# Reading a nanobody interface, mutation by mutation

The target, a discoidin domain-containing protein from Cohaesibacter: MRLFPSSLPHIWNASRPLACLIPLLGFTMSAEAGNCDRIHYGTELVDDVTYCASSILPNSRVATYRPGNLEGWGLSKAHRAWCEGAYGSGEGEWVAMQVRPGTRIRKIMFLNGYQKSNKSYRENARARDITIETDQGARFSHRLDDRPGVQEVYLGGWHDVQTLRVYIETIYPGSRYDDLCLSGMALDFEDLRDFEYQQQ

The starting nanobody: EVQLQESGGGLVQAGGSLRLSCAASGSISEMLSMGWYRQAPGKQREVVAVILWFGIPLYVDSVKGRFTISRDNAKNTVYLQMNSLKPEDTAVYYCNVVIWDDRTYEEWGKGTLVTVSS

Computed backbone of the complex, before any changes:
Amino acid sequence: MRLFPSSLPHIWNASRPLACLIPLLGFTMSAEAGNCDRIHYGTELVDDVTYCASSILPNSRVATYRPGNLEGWGLSKAHRAWCEGAYGSGEGEWVAMQVRPGTRIRKIMFLNGYQKSNKSYRENARARDITIETDQGARFSHRLDDRPGVQEVYLGGWHDVQTLRVYIETIYPGSRYDDLCLSGMALDFEDLRDFEYQQQ
Amino acid sequence: EVQLQESGGGLVQAGGSLRLSCAASGSISEMLSMGWYRQAPGKQREVVAVILWFGIPLYVDSVKGRFTISRDNAKNTVYLQMNSLKPEDTAVYYCNVVIWDDRTYEEWGKGTLVTVSS
Repeated sequence: MRLFPSSLPHIWNASRPLACLIPLLGFTMSAEAGNCDRIHYGTELVDDVTYCASSILPNSRVATYRPGNLEGWGLSKAHRAWCEGAYGSGEGEWVAMQVRPGTRIRKIMFLNGYQKSNKSYRENARARDITIETDQGARFSHRLDDRPGVQEVYLGGWHDVQTLRVYIETIYPGSRYDDLCLSGMALDFEDLRDFEYQQQ
Repeated sequence: EVQLQESGGGLVQAGGSLRLSCAASGSISEMLSMGWYRQAPGKQREVVAVILWFGIPLYVDSVKGRFTISRDNAKNTVYLQMNSLKPEDTAVYYCNVVIWDDRTYEEWGKGTLVTVSS
């Protein structure tokens, strides 16, 4: 009689699903297929970081644009960036990182755009609105500034992270190229320890 | 534009310690990473230690446990504490910084000599 019960709908506890979410699984699929780069650090706070991306701009004669370049200014040469390889201006593209061991963070740091120079920064697209999702289901929206240099994105508290993904929702358009680039994405691995020390 | 000044080199016996300093001065917009390299006579310059732009320190295996890199951002200065020095640590030590200032570029210090005698 009253079947409406779609009551079932309380089955809508659809709640069950976060499924979507988070499988930063695409992330893992790509890792083994070459859309990922693993960087070994071997420190007490971080053993390795694996960077993955939705797409990769093909190599030029003088540069590669792989997700490992999101390490930023490490031991490798300066003037590196990840750039997406999809058609269009980069909306819908993503980058991800997996950290071993997992850690707790309250901020993520970015080097937006292609920070080789002001010219490369302006000629290529930069990220504007981003969505950050963690393996624990936390989700954050943020607008990056259209500027070179380091930008810190605060997450409104401490979050456990083993993997996270950053979706590019909108972009600042490049003056010459459609490619979206990022020169760095990193966690502050020492922040928790420093914070806890200061609480003593 | 940016100038780097190393100090703290010198002659020391094996097992001894030295502390190198590198102060950056001039027009500095943002230092992204800082590190130490060394060059022994007849060899290529090699990395010794670096602090990455997100704050972690990395070391070449031959100095792990003996050398400690640190930075003081307020003074734009990077340090290398070198303990348990060995004759094979003898080299000219160079400070290196990665800087953003309208472009990303590296700057190098002029070097400071470290000599470790047996």

At the outset, the nanobody's CDR2 loop lies against a largely hydrophobic surface that includes target Tyr41, Trp73, Met109 and Phe189. CDR3 follows a more polar stretch, target Gln115 to Asn118. Structures and binding outcomes alike are computed from a model of the interface, not measured.

Numbering is sequential along each chain, not an antibody scheme, and residues belong to the nanobody unless assigned to the target. Each candidate is built on the best design so far, called the reference.

## CDR2 and the surface around target Tyr41

Leu52 touches target Tyr41 and Gly74, while Phe54 touches target Tyr41, Met109, Ala186 and Phe189. If the binder carried Leu52Tyr and Phe54Asn, would predicted binding get stronger?

Result: No, it would weaken. Both positions lose target Tyr41, and Asn54 keeps only target Phe189. A new backbone hydrogen bond there probably cannot repay the lost hydrophobic packing.

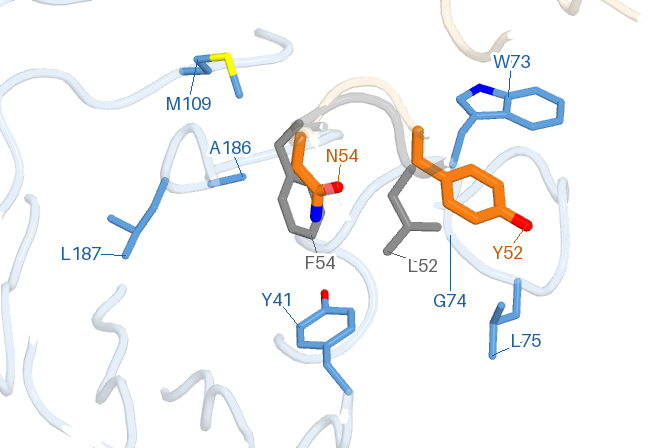
Phe54Asn and Leu52Tyr near target Tyr41, Trp73 and Met109, with old side chains gray, new ones orange and target residues blue. Dashes in these pictures mark polar contacts in a single prediction; the text counts only contacts that most of the models share.

Val50 rests on target Leu75, while Leu52 and Phe54 share target Tyr41. Compare a Val50Phe, Leu52His, Phe54Leu candidate with the reference: which is predicted to bind more tightly?

Result: The reference, by far. The candidate cannot be placed reliably, so no contacts explain the loss.

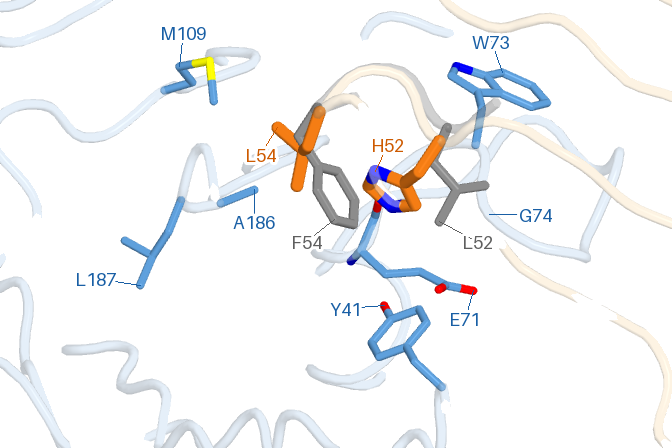
Phe54Leu and Leu52His near target Tyr41, Trp73 and Ala186.

Leu52 and Leu58 both touch target Tyr41, and Thr104 hydrogen-bonds to target His79, Gln115 and Lys116. What happens to predicted affinity with Leu52Arg, Leu58Lys and Thr104Asn?

Result: It falls. Arg52 and Lys58 form salt bridges with target Glu71, but the binder shifts, Trp53 loses its bond to that residue, and Asn104 lacks threonine's bonds. The new charge pairs seem not to cover these costs.

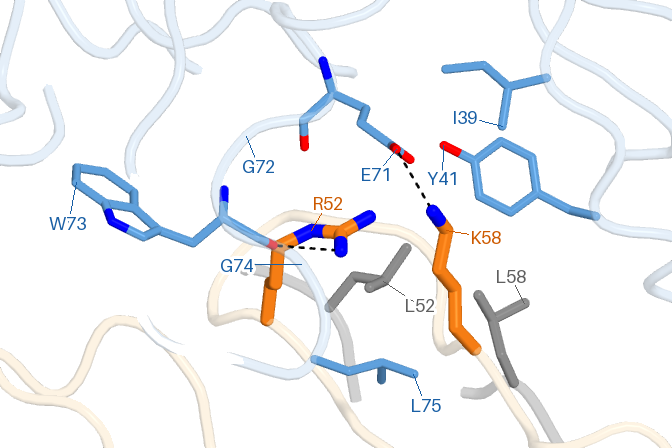
Leu52Arg and Leu58Lys near target Tyr41, Glu71 and Trp73.

## Across CDR2 and CDR3

Ile56 lies against target Val46 and Phe189, and Thr104 against target Trp73 and His79. Would Ile56Leu with Thr104Val strengthen modelled binding?

Result: Yes, and this candidate becomes the reference. Leu56 adds target Tyr41 and Leu45, while Val104 packs against target Trp73, Ala78 and Lys116, keeping the backbone bond to Lys116. Better nonpolar fit at either position could be responsible.

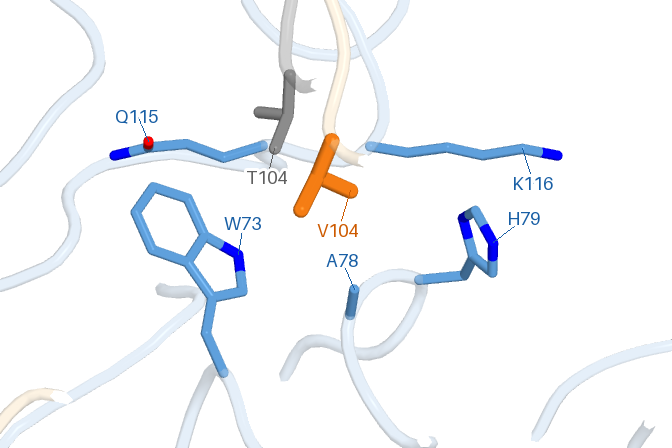
Thr104Val near target Trp73, Ala78 and Lys116.

Trp53 nestles among target Met109, Leu111 and Val150, Leu58 touches target Tyr41, and Asp102 hydrogen-bonds to target Asn118. Which is expected to bind more tightly, the reference or a Trp53Gln, Leu58Asp, Asp102Ser candidate?

Result: The reference, by a wide margin. No dependable binding arrangement emerges, plausibly because polar groups replace two hydrophobic anchors.

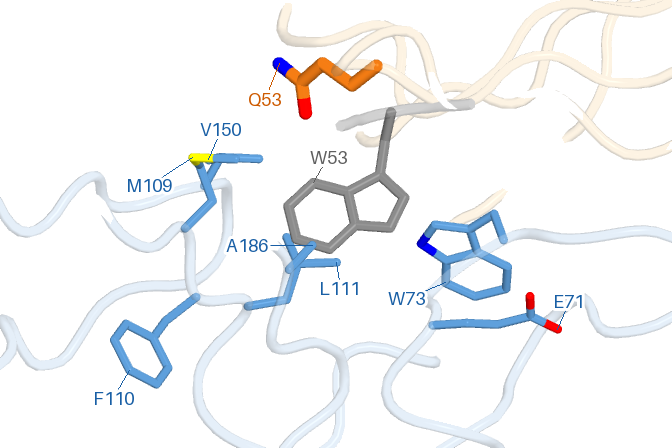
Trp53Gln near target Met109, Leu111 and Val150.

The Gly55 backbone hydrogen-bonds to target Arg193, whereas Gly35 and Asn96 make no lasting contact. How does computed affinity respond to Gly35Ile, Gly55Thr and Asn96Leu?

Result: It falls sharply. Ile35 reaches target Leu75, but Thr55 loses the hydrogen bond and only grazes target Asp188. The loop may need glycine's backbone freedom, though the other mutations could also disturb the nanobody's fold.

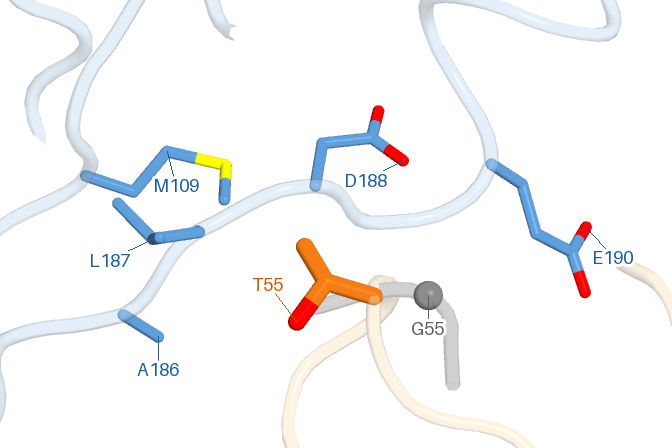
Gly55Thr near target Ala186, Asp188 and Glu190.

Pro57 touches target Arg193, Val98 touches target Trp73, and Asp102 bonds to target Asn118. If the binder carried Pro57Thr, Val98Glu and Asp102Gln, would predicted binding get stronger?

Result: Yes, and all three are carried forward. The binder shifts, and Glu98 hydrogen-bonds to the backbone of target Gly74, Leu75 and Ser76, plus that serine's side chain. A carboxylate suits exposed backbone NH groups, making this a likely, though unisolated, contributor. Thr57 makes little contact, and Gln102 keeps only the backbone bond.

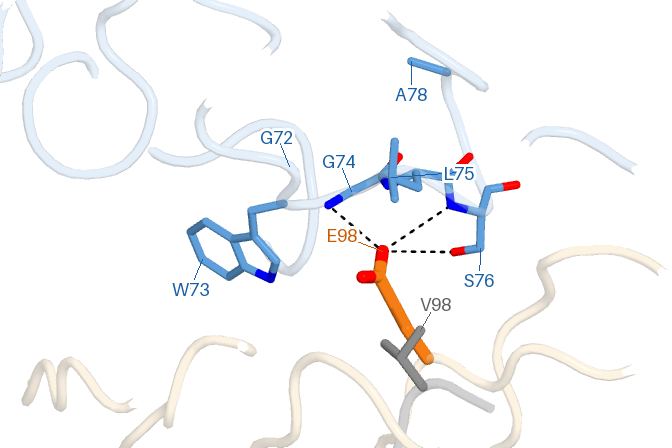
Val98Glu near target Gly74, Leu75 and Ser76.

Met34 has no regular target partner, Val50 now meets target Trp12 and Trp73, and Arg103 touches target Ser117. Which is modelled to bind more tightly, a Met34Ala, Val50Pro, Arg103Glu candidate or the reference?

Result: The candidate, which becomes the reference. Contacts at the mutated positions are unchanged and do not explain the gain. Trp53 adds a bond to the backbone of target Gly72, and Trp100 reaches target Lys116, perhaps because the loops settle differently.

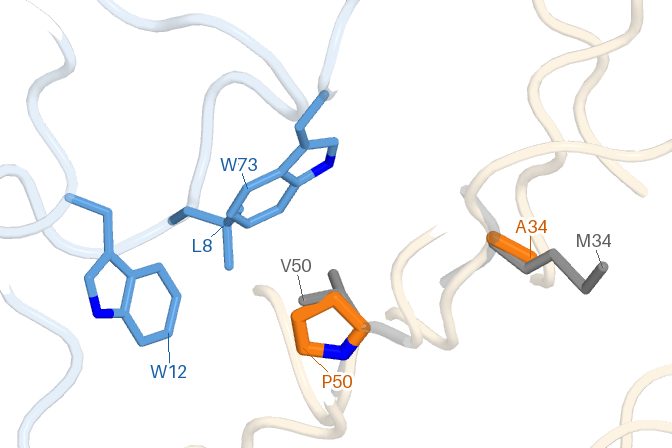
Val50Pro and Met34Ala, shown with target Leu8, Trp12 and Trp73.

## CDR1 and CDR2 around target Trp73

Ser33 brushes target Gly72 and Trp73, while Leu56 spans target Tyr41, Val46 and Phe189. What happens to predicted affinity with Ser33Arg and Leu56Val?

Result: It drops steeply. Arg33 lies against target Trp73 and Leu75, Val56 retains only target Phe189, and the binder moves, breaking hydrogen bonds from Trp53, Phe54 and Gly55. Arginine may be too bulky, valine too short, or both.

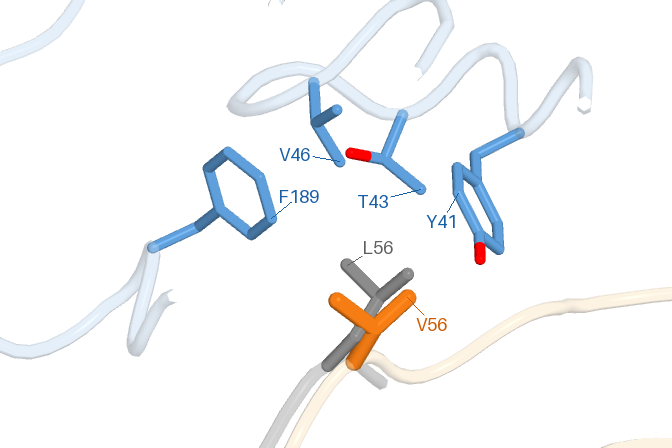
Leu56Val near target Tyr41, Val46 and Phe189.

Ser33 makes only glancing contact, whereas Trp53 fills a hydrophobic pocket and bonds to the backbone of target Glu71 and Gly72. Would Ser33Gln with Trp53Tyr strengthen computed binding?

Result: No, it would weaken greatly. Gln33 gains bonds to target Trp73 and Gly74, but in the shifted complex Tyr53 touches only target Trp73, Leu111 and Val150. Its smaller ring apparently cannot reproduce tryptophan's packing and hydrogen bonding.

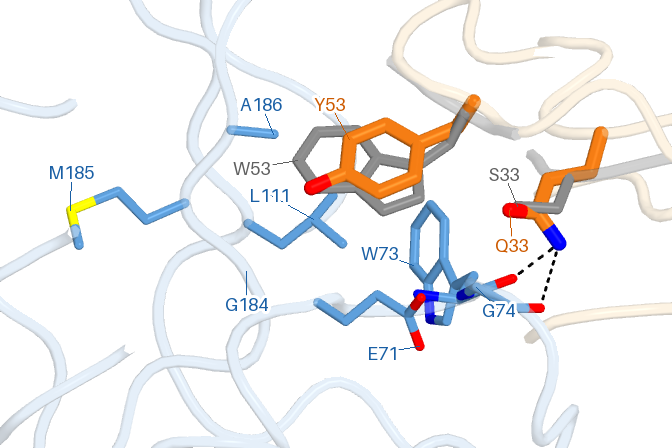
Trp53Tyr and Ser33Gln near target Glu71, Trp73 and Leu111.

Leu32 skims target Leu75, Leu111 and Val150, while Pro50 and Leu52 share target Trp73. Between the reference and a Leu32Phe, Pro50Leu, Leu52Ile candidate, which has tighter predicted binding?

Result: The reference. Phe32 packs more fully and Leu50 reaches target Phe4 and Leu8, yet Leu56 loses target Val46, and Leu58 loses target Trp12 and Tyr41. Added bulk in one place may loosen packing nearby.

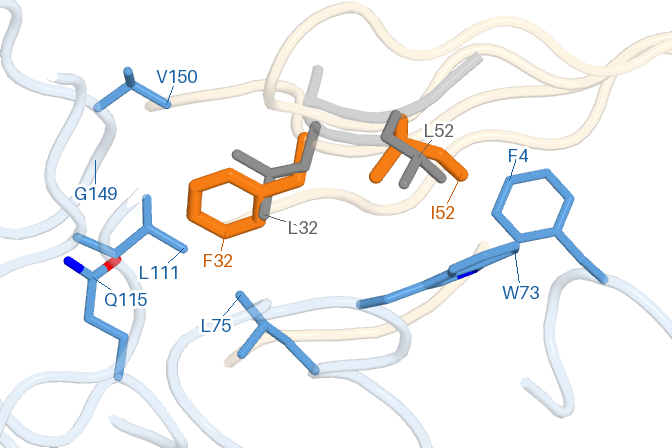
Leu32Phe and Leu52Ile near target Trp73, Leu75 and Val150.

Leu52 rests on target Trp73, Thr57 grazes target Arg193, and Tyr105 grazes target Ser76. What do Leu52Asn, Thr57Asn and Tyr105Asn do to modelled affinity?

Result: It falls a long way. The binder shifts, and none of these asparagines makes firm contact. Every replacement of Leu52 so far accompanies a loss, suggesting that both its shape and its hydrophobicity matter.

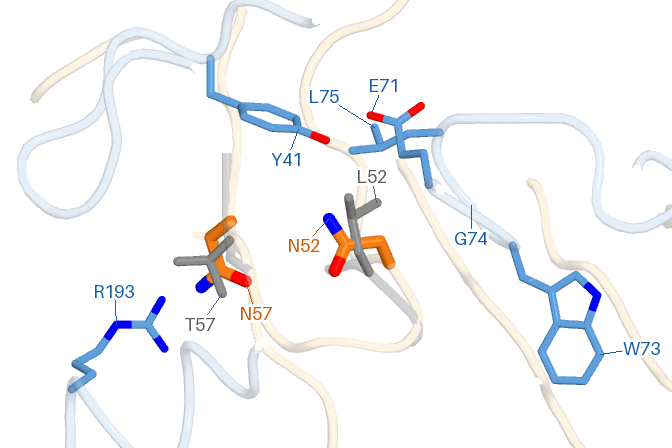
Leu52Asn and Thr57Asn near target Trp73, Gly74 and Arg193.

## The CDR2 tip and the flanking contacts

Phe54 touches target Glu71, Ala186 and Phe189, Leu56 covers target Tyr41, Val46 and Phe189, and Asn96 has no stable partner. With Phe54His, Leu56Lys and Asn96Ser, would predicted binding get stronger?

Result: No, it would be much weaker. His54 hydrogen-bonds to target Glu71, but Lys56 loses target Val46 and the binder shifts. Polar side chains seem poorly suited to this greasy patch, even when one finds a partner.

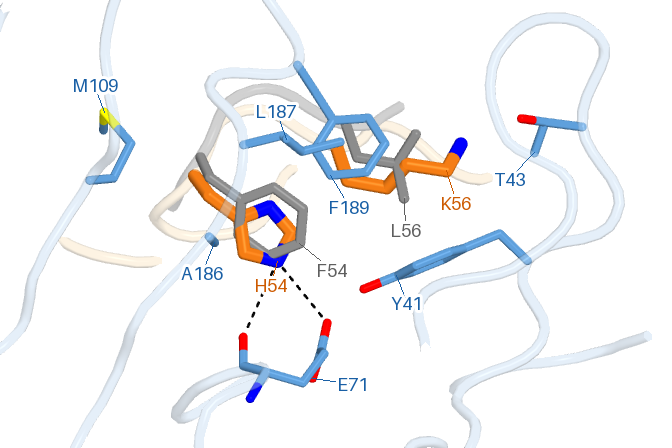
Phe54His and Leu56Lys near target Tyr41, Glu71 and Phe189.

Trp53 and Phe54 together cover target Met109, Leu111, Ala186 and Phe189, while Asn96 makes no consistent contact. Which is expected to bind more tightly, a Trp53Ile, Phe54His, Asn96Ile candidate or the reference?

Result: The reference, by a large margin. The candidate has no trustworthy placement, possibly because it gives up so much aromatic surface.

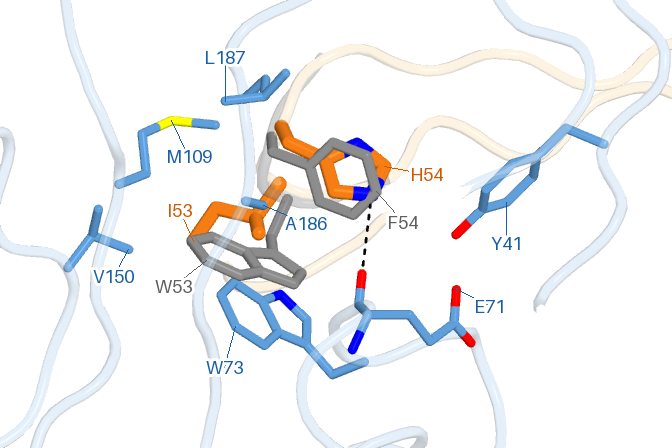
Trp53Ile and Phe54His near target Met109, Val150 and Ala186.

Leu56 contacts target Tyr41, Val46 and Phe189, Leu58 contacts target Trp12, Tyr41 and Trp73, and Gln102 pairs backbones with target Asn118. Where does computed affinity go with Leu56Ile, Leu58His and Gln102Arg?

Result: Sharply down. Ile56 and Arg102 keep their partners, but the binder shifts and His58 holds only target Tyr41. Losing both tryptophan contacts probably hurts, as may the return to isoleucine at 56.

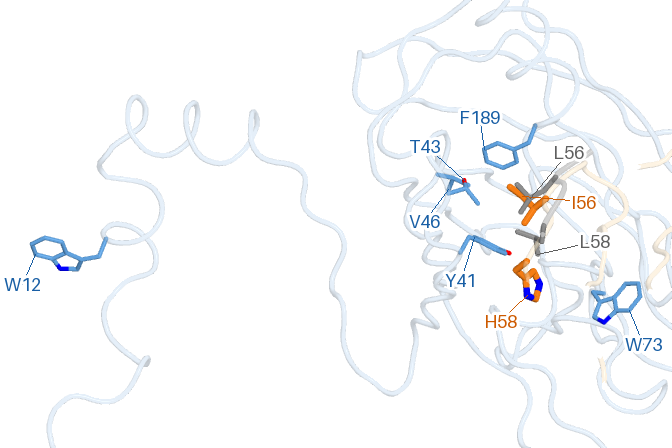
Leu56Ile and Leu58His near target Trp12, Tyr41 and Phe189.

Leu52 and Leu58 share target Trp73, and Leu58 also reaches target Trp12 and Tyr41. Would Leu52Gln with Leu58Ile strengthen modelled binding?

Result: No, it would weaken. Gln52 keeps its partner, but Ile58 merely brushes target Tyr41. Isoleucine branches nearer the backbone than leucine, so hydrophobicity without the same shape may not suffice.

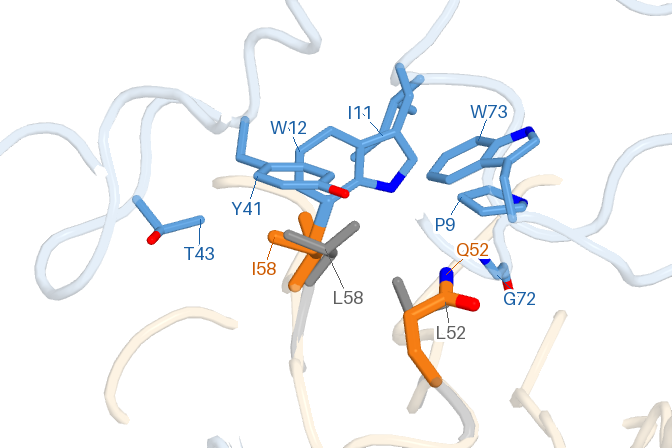
Leu58Ile and Leu52Gln near target Trp12, Tyr41 and Trp73.

Trp100 lies along target Gln115 to Asn118 and Pro148, while Tyr105 just reaches target Ser76. What happens to predicted affinity with Trp100Asn and Tyr105Leu?

Result: It falls steeply. The binder shifts, Asn100 makes only faint contact, and Leu105 has no steady partner. Even this polar stretch seems to benefit from a broad ring laid across it.

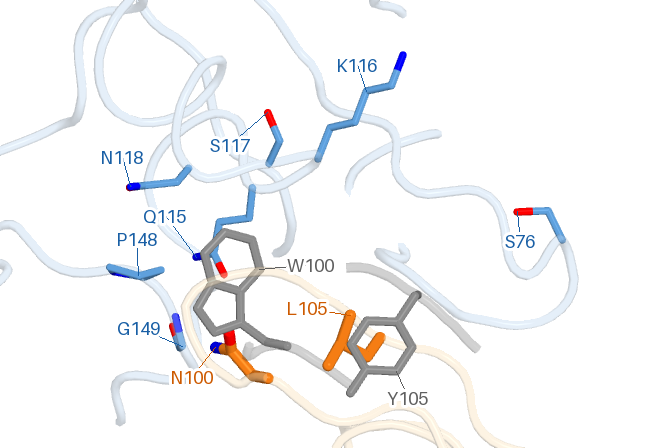
Trp100Asn and Tyr105Leu, shown with target Ser76, Gln115 and Pro148.

Pro50 meets target Trp12 and Trp73, and Gly55 bonds to target Arg193, which Thr57 grazes. Which is predicted to bind more tightly, the reference or a Pro50Lys, Gly55Ile, Thr57Leu candidate?

Result: The reference, by far. With no reliable complex the cause is uncertain, though this is another large loss involving a branched residue in place of Gly55.

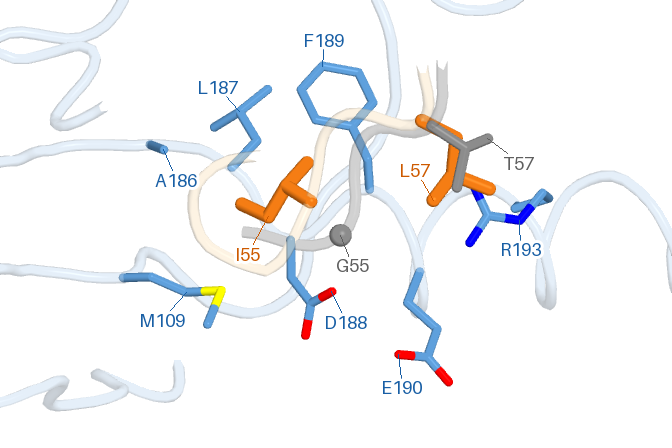
Gly55Ile and Thr57Leu, overlaid on the earlier design's pose, near target Asp188, Phe189 and Arg193.

## The whole interface

The best design carries Met34Ala, Val50Pro, Ile56Leu, Pro57Thr, Val98Glu, Asp102Gln, Arg103Glu and Thr104Val. Its interface is modelled with confidence, and its predicted binding is far better than that of the start.

Its sequence: EVQLQESGGGLVQAGGSLRLSCAASGSISEMLSAGWYRQAPGKQREVVAPILWFGLTLYVDSVKGRFTISRDNAKNTVYLQMNSLKPEDTAVYYCNVEIWDQEVYEEWGKGTLVTVSS

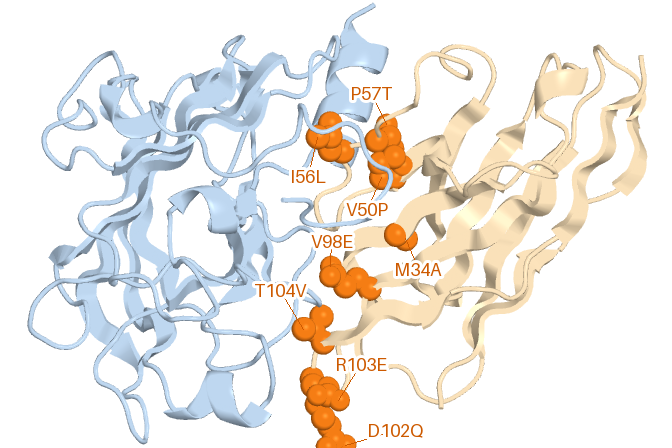
The final complex, with the target pale blue, the binder pale orange and side chains that differ from the start as orange spheres.

Because the mutations come in groups, preferences at single positions are inferences. The predictions favor a hydrophobic CDR2: tryptophan at 53 among target Met109, Leu111 and Val150, phenylalanine at 54 against target Phe189, and glycine at 55. Pro50 and leucines at 52, 56 and 58 cover target Trp12, Tyr41, Val46 and Trp73.

In CDR3, they favor glutamate at 98 facing the backbone of target Gly74 to Ser76, a broad aromatic at 100, and a small nonpolar residue at 104, with backbone bonds to target Lys116 and Asn118. They disfavor larger residues at 33 or 55, smaller ones at 53 or 100, and trading CDR2's hydrophobic packing for polar or charged groups, even when a new hydrogen bond or salt bridge appears.